Swapping residues in a nanobody against a bacterial NUDIX hydrolase

The surface this nanobody covers on its target, a bacterial NUDIX hydrolase, spans strands, helices and loops, mixing aromatic rings and methionines with charged side chains. All structures and outcomes here are computed predictions, untested by experiment.

Target sequence: MKTIDIVGENYCGNWDKTRTACRGIVIDGDRILLSYAAKTNQWMIPGGGLESNESDEECCIREIAEETGIVVETSQCLLEIDEYYGDWKWVNRYFNCKAIGTTEIKQTEREIQVGMEPRWLEISEIKNIFSQYDSYKGIHEMRSGMYLREYTALSELINSNK

Starting nanobody: EVQLVESGGGVVQPGGSLRLSCAASGFTFSKYPMYWYRQAAGIERELIASINTGGKAGYVDSVKGRFTISRDNSENTMYLQMNSLRAEDTGLYYCAALGLEDGFDYAFYWGQGTLVTVSS

Folding the sequences together gives this model.
Amino acid sequence: MKTIDIVGENYCGNWDKTRTACRGIVIDGDRILLSYAAKTNQWMIPGGGLESNESDEECCIREIAEETGIVVETSQCLLEIDEYYGDWKWVNRYFNCKAIGTTEIKQTEREIQVGMEPRWLEISEIKNIFSQYDSYKGIHEMRSGMYLREYTALSELINSNK
Amino acid sequence: EVQLVESGGGVVQPGGSLRLSCAASGFTFSKYPMYWYRQAAGIERELIASINTGGKAGYVDSVKGRFTISRDNSENTMYLQMNSLRAEDTGLYYCAALGLEDGFDYAFYWGQGTLVTVSS
Repeated sequence: MKTIDIVGENYCGNWDKTRTACRGIVIDGDRILLSYAAKTNQWMIPGGGLESNESDEECCIREIAEETGIVVETSQCLLEIDEYYGDWKWVNRYFNCKAIGTTEIKQTEREIQVGMEPRWLEISEIKNIFSQYDSYKGIHEMRSGMYLREYTALSELINSNK
Repeated sequence: EVQLVESGGGVVQPGGSLRLSCAASGFTFSKYPMYWYRQAAGIERELIASINTGGKAGYVDSVKGRFTISRDNSENTMYLQMNSLRAEDTGLYYCAALGLEDGFDYAFYWGQGTLVTVSS
């Protein structure tokens, strides 16, 4: 398992808050599943927060099913990206996933508020979206950081960037 | 609980000015960048301005030179000074914060919005 650090401009130099999220790169042919927050025009690799009494793999499977309705098989954790912003450390664990079925979407109130919906996109479309991370610097620092993280994850786990 | 409460909206003539406020609570305000979005009828919310922890502002082209974002970390309040208002500035104005206490990086905390109407 590889670990990468991303240090935000606003990082305090230490942290006293942390959270782990498990995220799955769900591949079906030459398409990858994303989550799209329609009300803010924001893209992300599907996943969510690790809960007590579940493994990383169980978290990845559960969050993808709840968020997108896609049932997956996962690899073991292949990549960890640790992000440092403010007084937080955000641990992001990434898995390669294969779609094996469907189930009912069970969105949280917050996901409903942002108009969250699943989307299948070609790898080149996804790279175009997340490679825009620099265009958000100076305007939308958190999106800049999140898109850099997602671009980094795709570059590490999808061996061809072209 | 993160709470964002916008105020200062109203009706104004073209060329007029308004000052919006966003009162924040439930997180360490000084450690996070803050954002203003607006939403015109039939359009999705659009980012218009941002301010980082050190007070450095960012603006989209449509508001540059007319709007000024600022923050007062001692009062946990963000401001938007809007000058030279135009009809296309009409809409709901939201303050926003992302990924604060619960760690969800797609989650956005929003205020209720404050309505700005620019009418001739």

Numbering runs sequentially along each chain, following no antibody scheme. Each variant is made from the running best, initially the starting nanobody.

1. In the binder's CDR3 loop, Leu100 makes a backbone hydrogen bond with target Trp88. Does L100I improve, impair or maintain binding? Prediction: it likely impairs binding. No reliable pose emerges. Isoleucine branches close to the backbone and may shift this version of the loop.

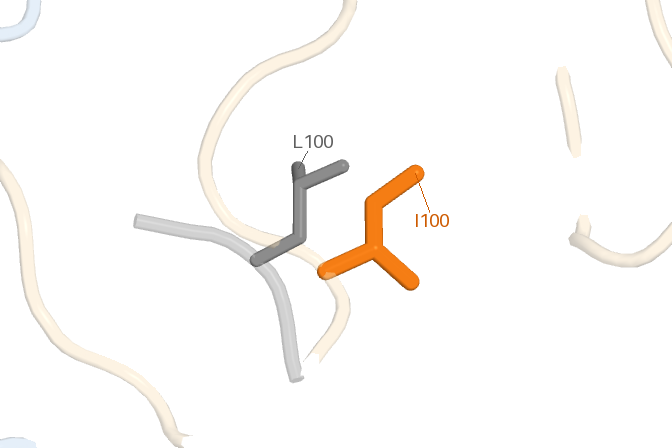
L100I, old side chain gray and new orange, with no target residue (blue in other close-ups) near enough to draw. Only one of the repeated predictions is pictured each time, with dashes for its possible hydrogen bonds; the text follows the consensus of the predictions, so the two can differ.

2. Binder Asp105 forms a salt bridge with target Arg149 and rests on Met146, near the like-charged Glu83. Binder Ala57 grazes target Gly138, and binder Phe108 grazes target Val114 and His140. Do A57F, D105N and F108H leave binding better or worse? Prediction: worse. The binder cannot be placed with confidence. Losing the salt bridge could explain this, but so could either other swap.

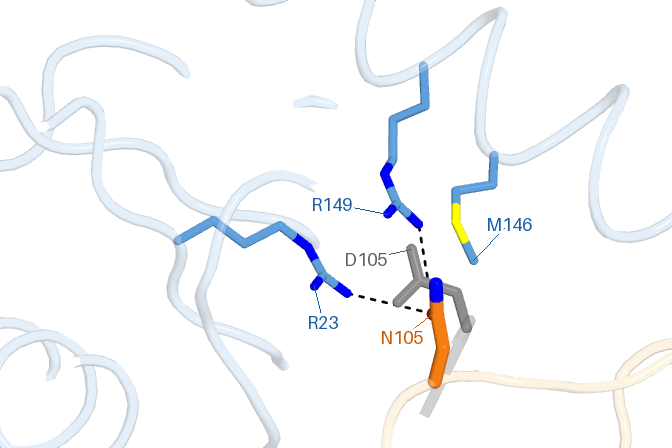
D105N with target Arg23, Met146 and Arg149.

3. What does D105P alone, replacing the aspartate paired with target Arg149, do to the interaction? Prediction: it loosens it. The pose is uncertain. Proline removes the charge and constrains the backbone, and either effect may matter.

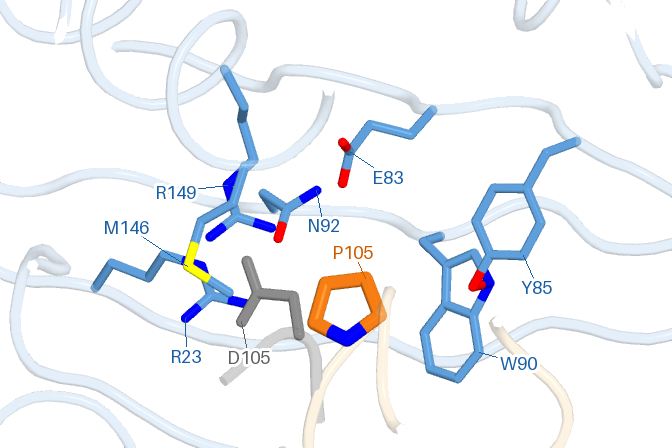
D105P with target residues including Arg23, Glu83 and Arg149.

4. Binder Leu100 bonds through its backbone to target Trp88. Binder Asp102 and Ala107 lie against target Arg110, the aspartate forming a salt bridge. Which binds more strongly, the running best or a variant with L100Y, D102Q and A107Y? Prediction: neither; they look about equivalent, so the running best stays. In a shifted pose, Tyr100 nestles against target Tyr85, Gly86, Trp88, Trp90 and Met142, with a backbone hydrogen bond to Trp90. Tyr107 still meets target Arg110, but Gln102 only brushes Trp90. Binder Thr53 and Glu101 gain target Asn10 and Trp88 respectively, while binder Trp110 leaves target Thr40. The gains may just offset losses such as the salt bridge.

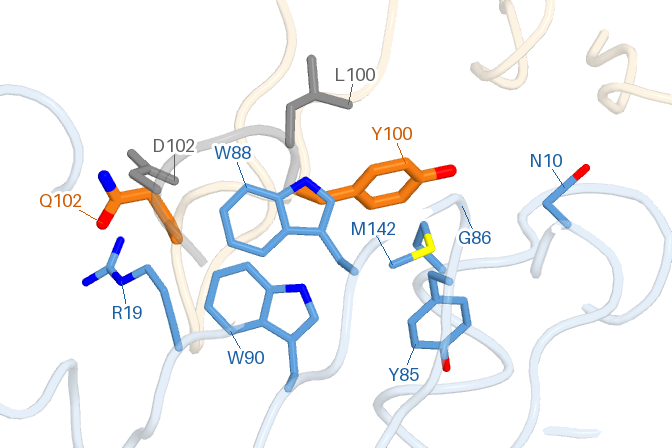
L100Y and D102Q with target residues including Tyr85, Trp88, Trp90 and Met142.

5. Binder Tyr106 sits against target Met44, Glu111 and Met116, hydrogen bonding to the glutamate, while binder Asp105 pairs with target Arg149. Is a variant with D105P and Y106W likely to gain or lose affinity? Prediction: likely to lose it. No dependable pose appears. Since D105P is unfavorable alone, this says little about tryptophan.

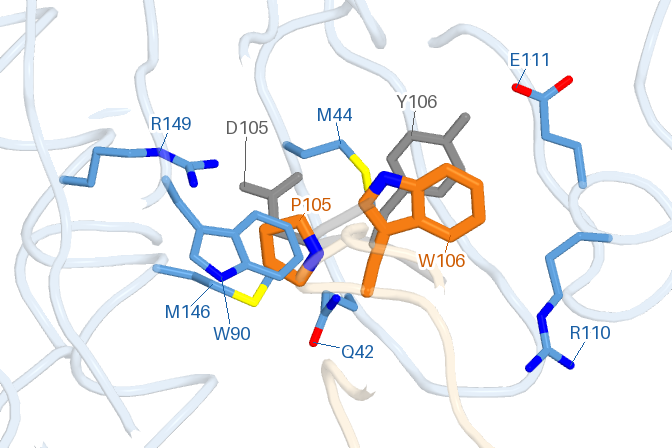
Y106W and D105P with target residues including Met44, Glu111 and Arg149.

6. In CDR1, Lys31 touches target Cys12 and forms a salt bridge with Asp87, while binder Tyr35 leans on target His140. Could you tell me whether K31H with Y35F loses or gains affinity? Prediction: it loses affinity. The placement is unreliable. Histidine is mostly uncharged and phenylalanine lacks a hydroxyl, but their effects cannot be separated here.

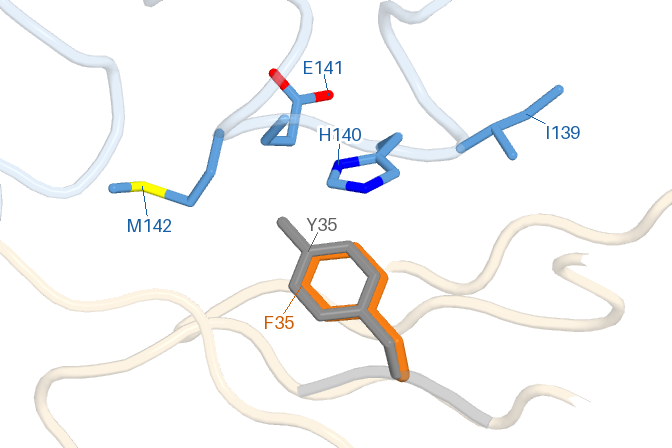
Y35F, laid onto the earlier design's pose, with target Ile139, His140, Glu141 and Met142.

7. Return to binder Tyr106, against target Met44, Glu111 and Met116. Would you expect Y106N to improve, impair or maintain binding? Prediction: it likely impairs binding. No convincing pose results. A small polar amide is probably a poor partner for the greasy methionines.

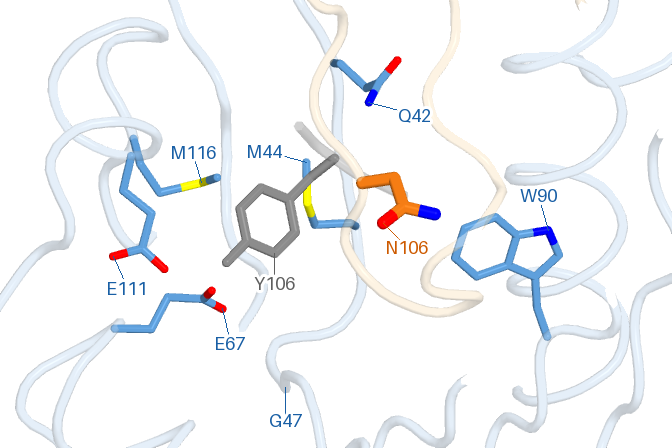
Y106N, laid onto the earlier design's pose, with target residues including Met44, Glu111 and Met116.

8. Tyr59 in CDR2 only skims target Ile139. Does Y59M leave binding better or worse than in the running best? Prediction: worse. The binder's position becomes uncertain, which so light a contact does not explain.

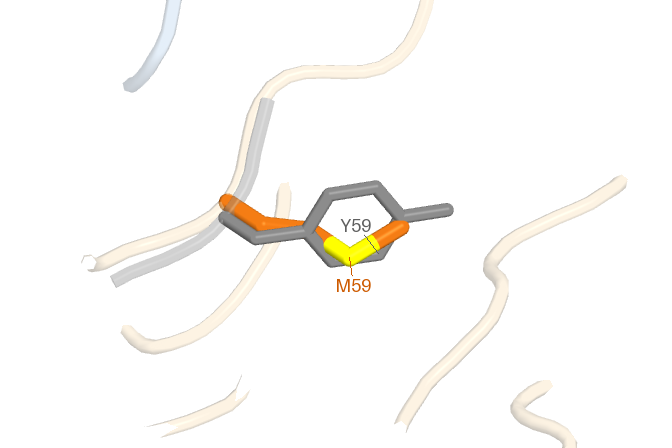
Y59M, with no target residue near enough to draw.

9. Binder Leu100 has its backbone bond to target Trp88, and binder Tyr106 lies on target Met44, Glu111 and Met116. What do L100I and Y106W together do to the interaction? Prediction: they tighten it, and both enter the running best. Ile100 makes no lasting target contact. Trp106 loses the hydrogen bond to target Glu111, but keeps the packing and adds Arg110 and Val114. Only Y106W distinguishes this from variant 1, so tryptophan appears to help alongside Ile100, plausibly through nonpolar packing.

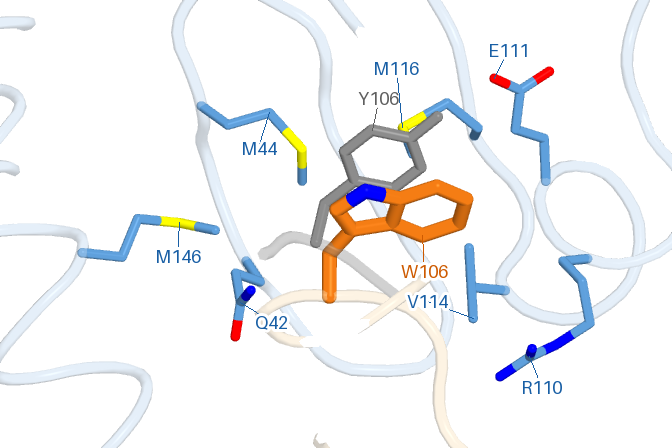
Y106W with target residues including Met44, Arg110, Val114 and Met116.

10. Binder Phe104 rests on target Arg19. Binder Asp105, still meeting target Met146 and Arg149, now also makes a backbone hydrogen bond with Gln42. How does F104P with D105P rank against the running best? Prediction: the running best binds far more strongly. The variant has no trustworthy pose. The lost salt bridge is again a suspect, and adjacent prolines may also distort the loop.

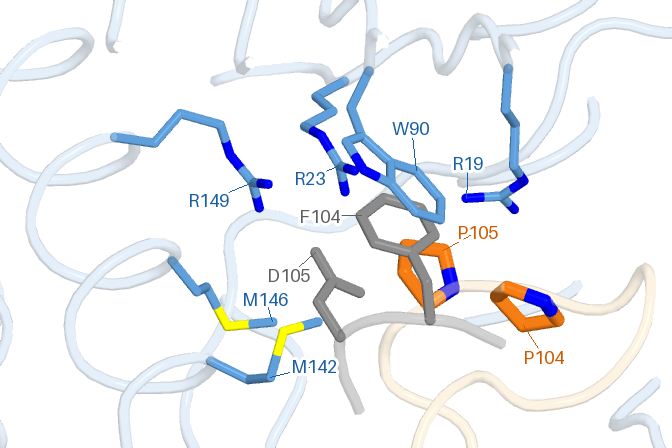
D105P and F104P, laid onto the earlier design's pose, with target residues including Arg19, Met146 and Arg149.

11. Binder Lys31 now sits near the like-charged target Lys17, binder Tyr59 skims target Ile139, and binder Asp105 engages target Gln42, Met146 and Arg149. Are K31Q, Y59V and D105E likely to raise or lower affinity? Prediction: likely to lower it sharply. The pose is unresolved. Glutamate keeps the charge but may reach too far; replacing Tyr59, unfavorable in variant 8, is another possible cause.

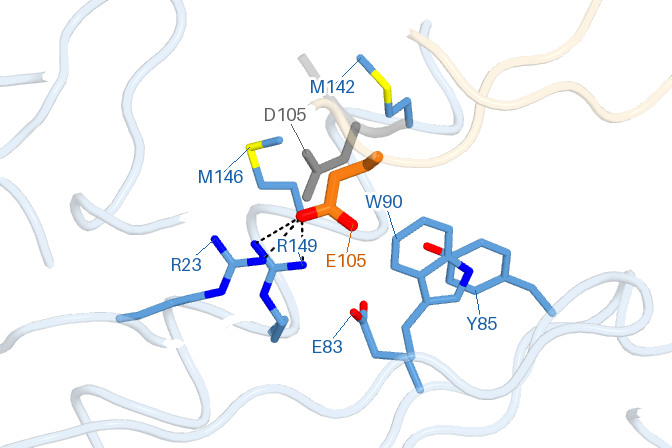
D105E with target residues including Arg23, Glu83 and Arg149.

12. Binder Tyr35, Tyr59 and Phe108 respectively lean on target His140, brush Ile139 and rest against Thr40. Can you tell me whether the variant with Y35F, Y59L and F108V loses or gains affinity? Prediction: it loses a great deal. No clear pose emerges. Removing aromatic rings might disturb packing or loop support, but no single swap can be blamed.

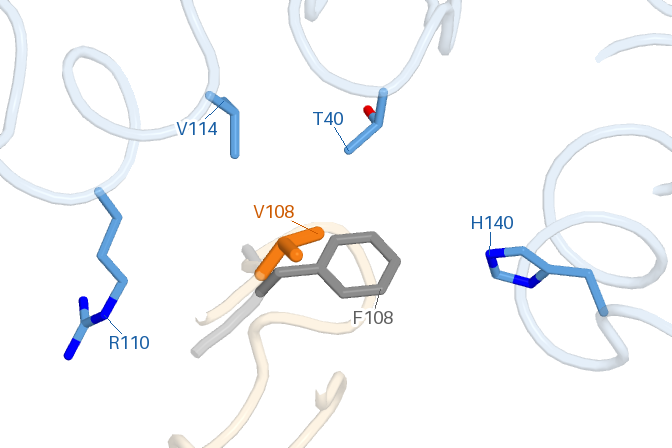
F108V with target Thr40, Arg110, Val114 and His140.

13. Binder Pro33 has no steady target partner, while binder Tyr35 and Phe104 lie on target His140 and Arg19 respectively. Do P33N, Y35D and F104P improve, impair or maintain binding? Prediction: they likely improve it greatly, and all three are carried forward. The pose shifts. Asn33 brushes target His140 and Met142, Asp35 hydrogen bonds to that histidine, and Pro104 settles against target Tyr85 and Trp90. In the framework, Tyr37 gains packing with target Thr40 and a hydrogen bond to Arg143, and binder Glu44 reaches target Asn41. Binder Leu47 and Ser50 leave target Ile139. A polar partner for histidine and a proline against aromatic faces are both plausible gains, though neither is isolated. Unlike in variant 10, Pro104 here has Asp105 beside it.

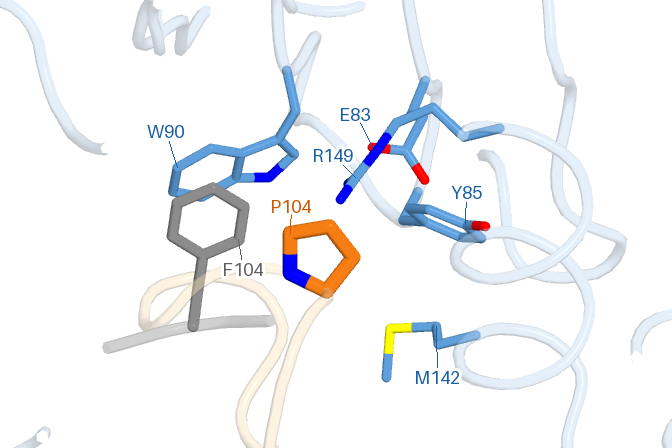
F104P, with the old binder laid onto the new pose, among target residues including Tyr85 and Trp90.

14. Leu98 in CDR3 presses against target Met142. Is binding better or worse with L98N? Prediction: worse, so leucine stays. Asn98 only grazes target His140 and Met142. Binder Asp102 regains its salt bridge with target Arg110, but binder Arg45 loses target Lys39. The methionine probably prefers a hydrophobic neighbor.

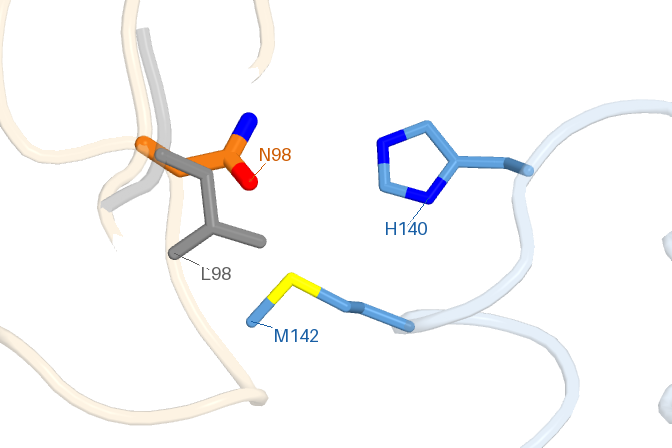
L98N with target His140 and Met142.

15. Binder Trp106 now contacts target Ala37, Gln42, Met44, Val114 and Met116. What does W106I do to the interaction? Prediction: it tightens it, and the swap is kept. Ile106 retains only target Met44 and Val114. However, binder Asp102 gains packing and a salt bridge with target Arg110, and binder Asp105 regains target Met146. In this pose, a compact hydrophobic side chain may let the rest of CDR3 fit more closely.

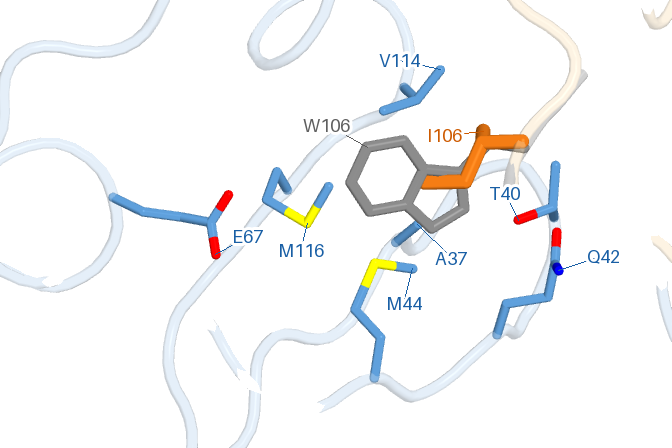
W106I with target residues including Met44, Val114 and Met116.

The best design overall is variant 15, carrying P33N, Y35D, L100I, F104P and Y106I relative to the start. It is predicted to bind far better than the starting nanobody, with a confidently modelled interface.

Final nanobody: EVQLVESGGGVVQPGGSLRLSCAASGFTFSKYNMDWYRQAAGIERELIASINTGGKAGYVDSVKGRFTISRDNSENTMYLQMNSLRAEDTGLYYCAALGIEDGPDIAFYWGQGTLVTVSS

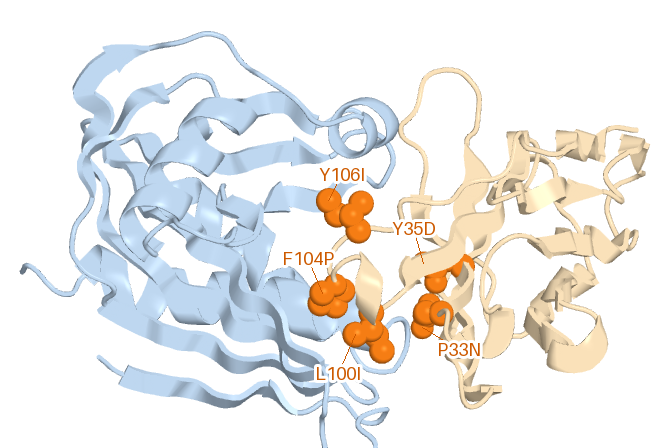
The final complex, target pale blue and binder pale orange, with side chains that differ from the start as orange spheres.

So what does this target want? The predictions favor a CDR3 that combines nonpolar packing with well-placed acids. Binder Leu98, Ile100 and Pro104 cover the target patch of Tyr85, Trp88, Trp90 and Met142. Binder position 106 suits a hydrophobic side chain against target Met44 and Val114, with isoleucine preferred over tryptophan in the final pose. Binder Asp105 pairs with target Arg23 and Arg149, and binder Asp102 with target Arg110, which the binder's aromatic Phe108 and Tyr109 also engage.

Outside CDR3, the favored design offers target His140 hydrogen bonds from the small polar Asn33 and Asp35, while framework Tyr37 bonds to target Arg143.

The predictions discourage asparagine at binder positions 98 and 106. Every variant replacing Asp105 or Tyr59 also fares worse, although only D105P and Y59M are tested alone. Context matters too: L100I and F104P each appear in a losing variant, yet both belong to the best design.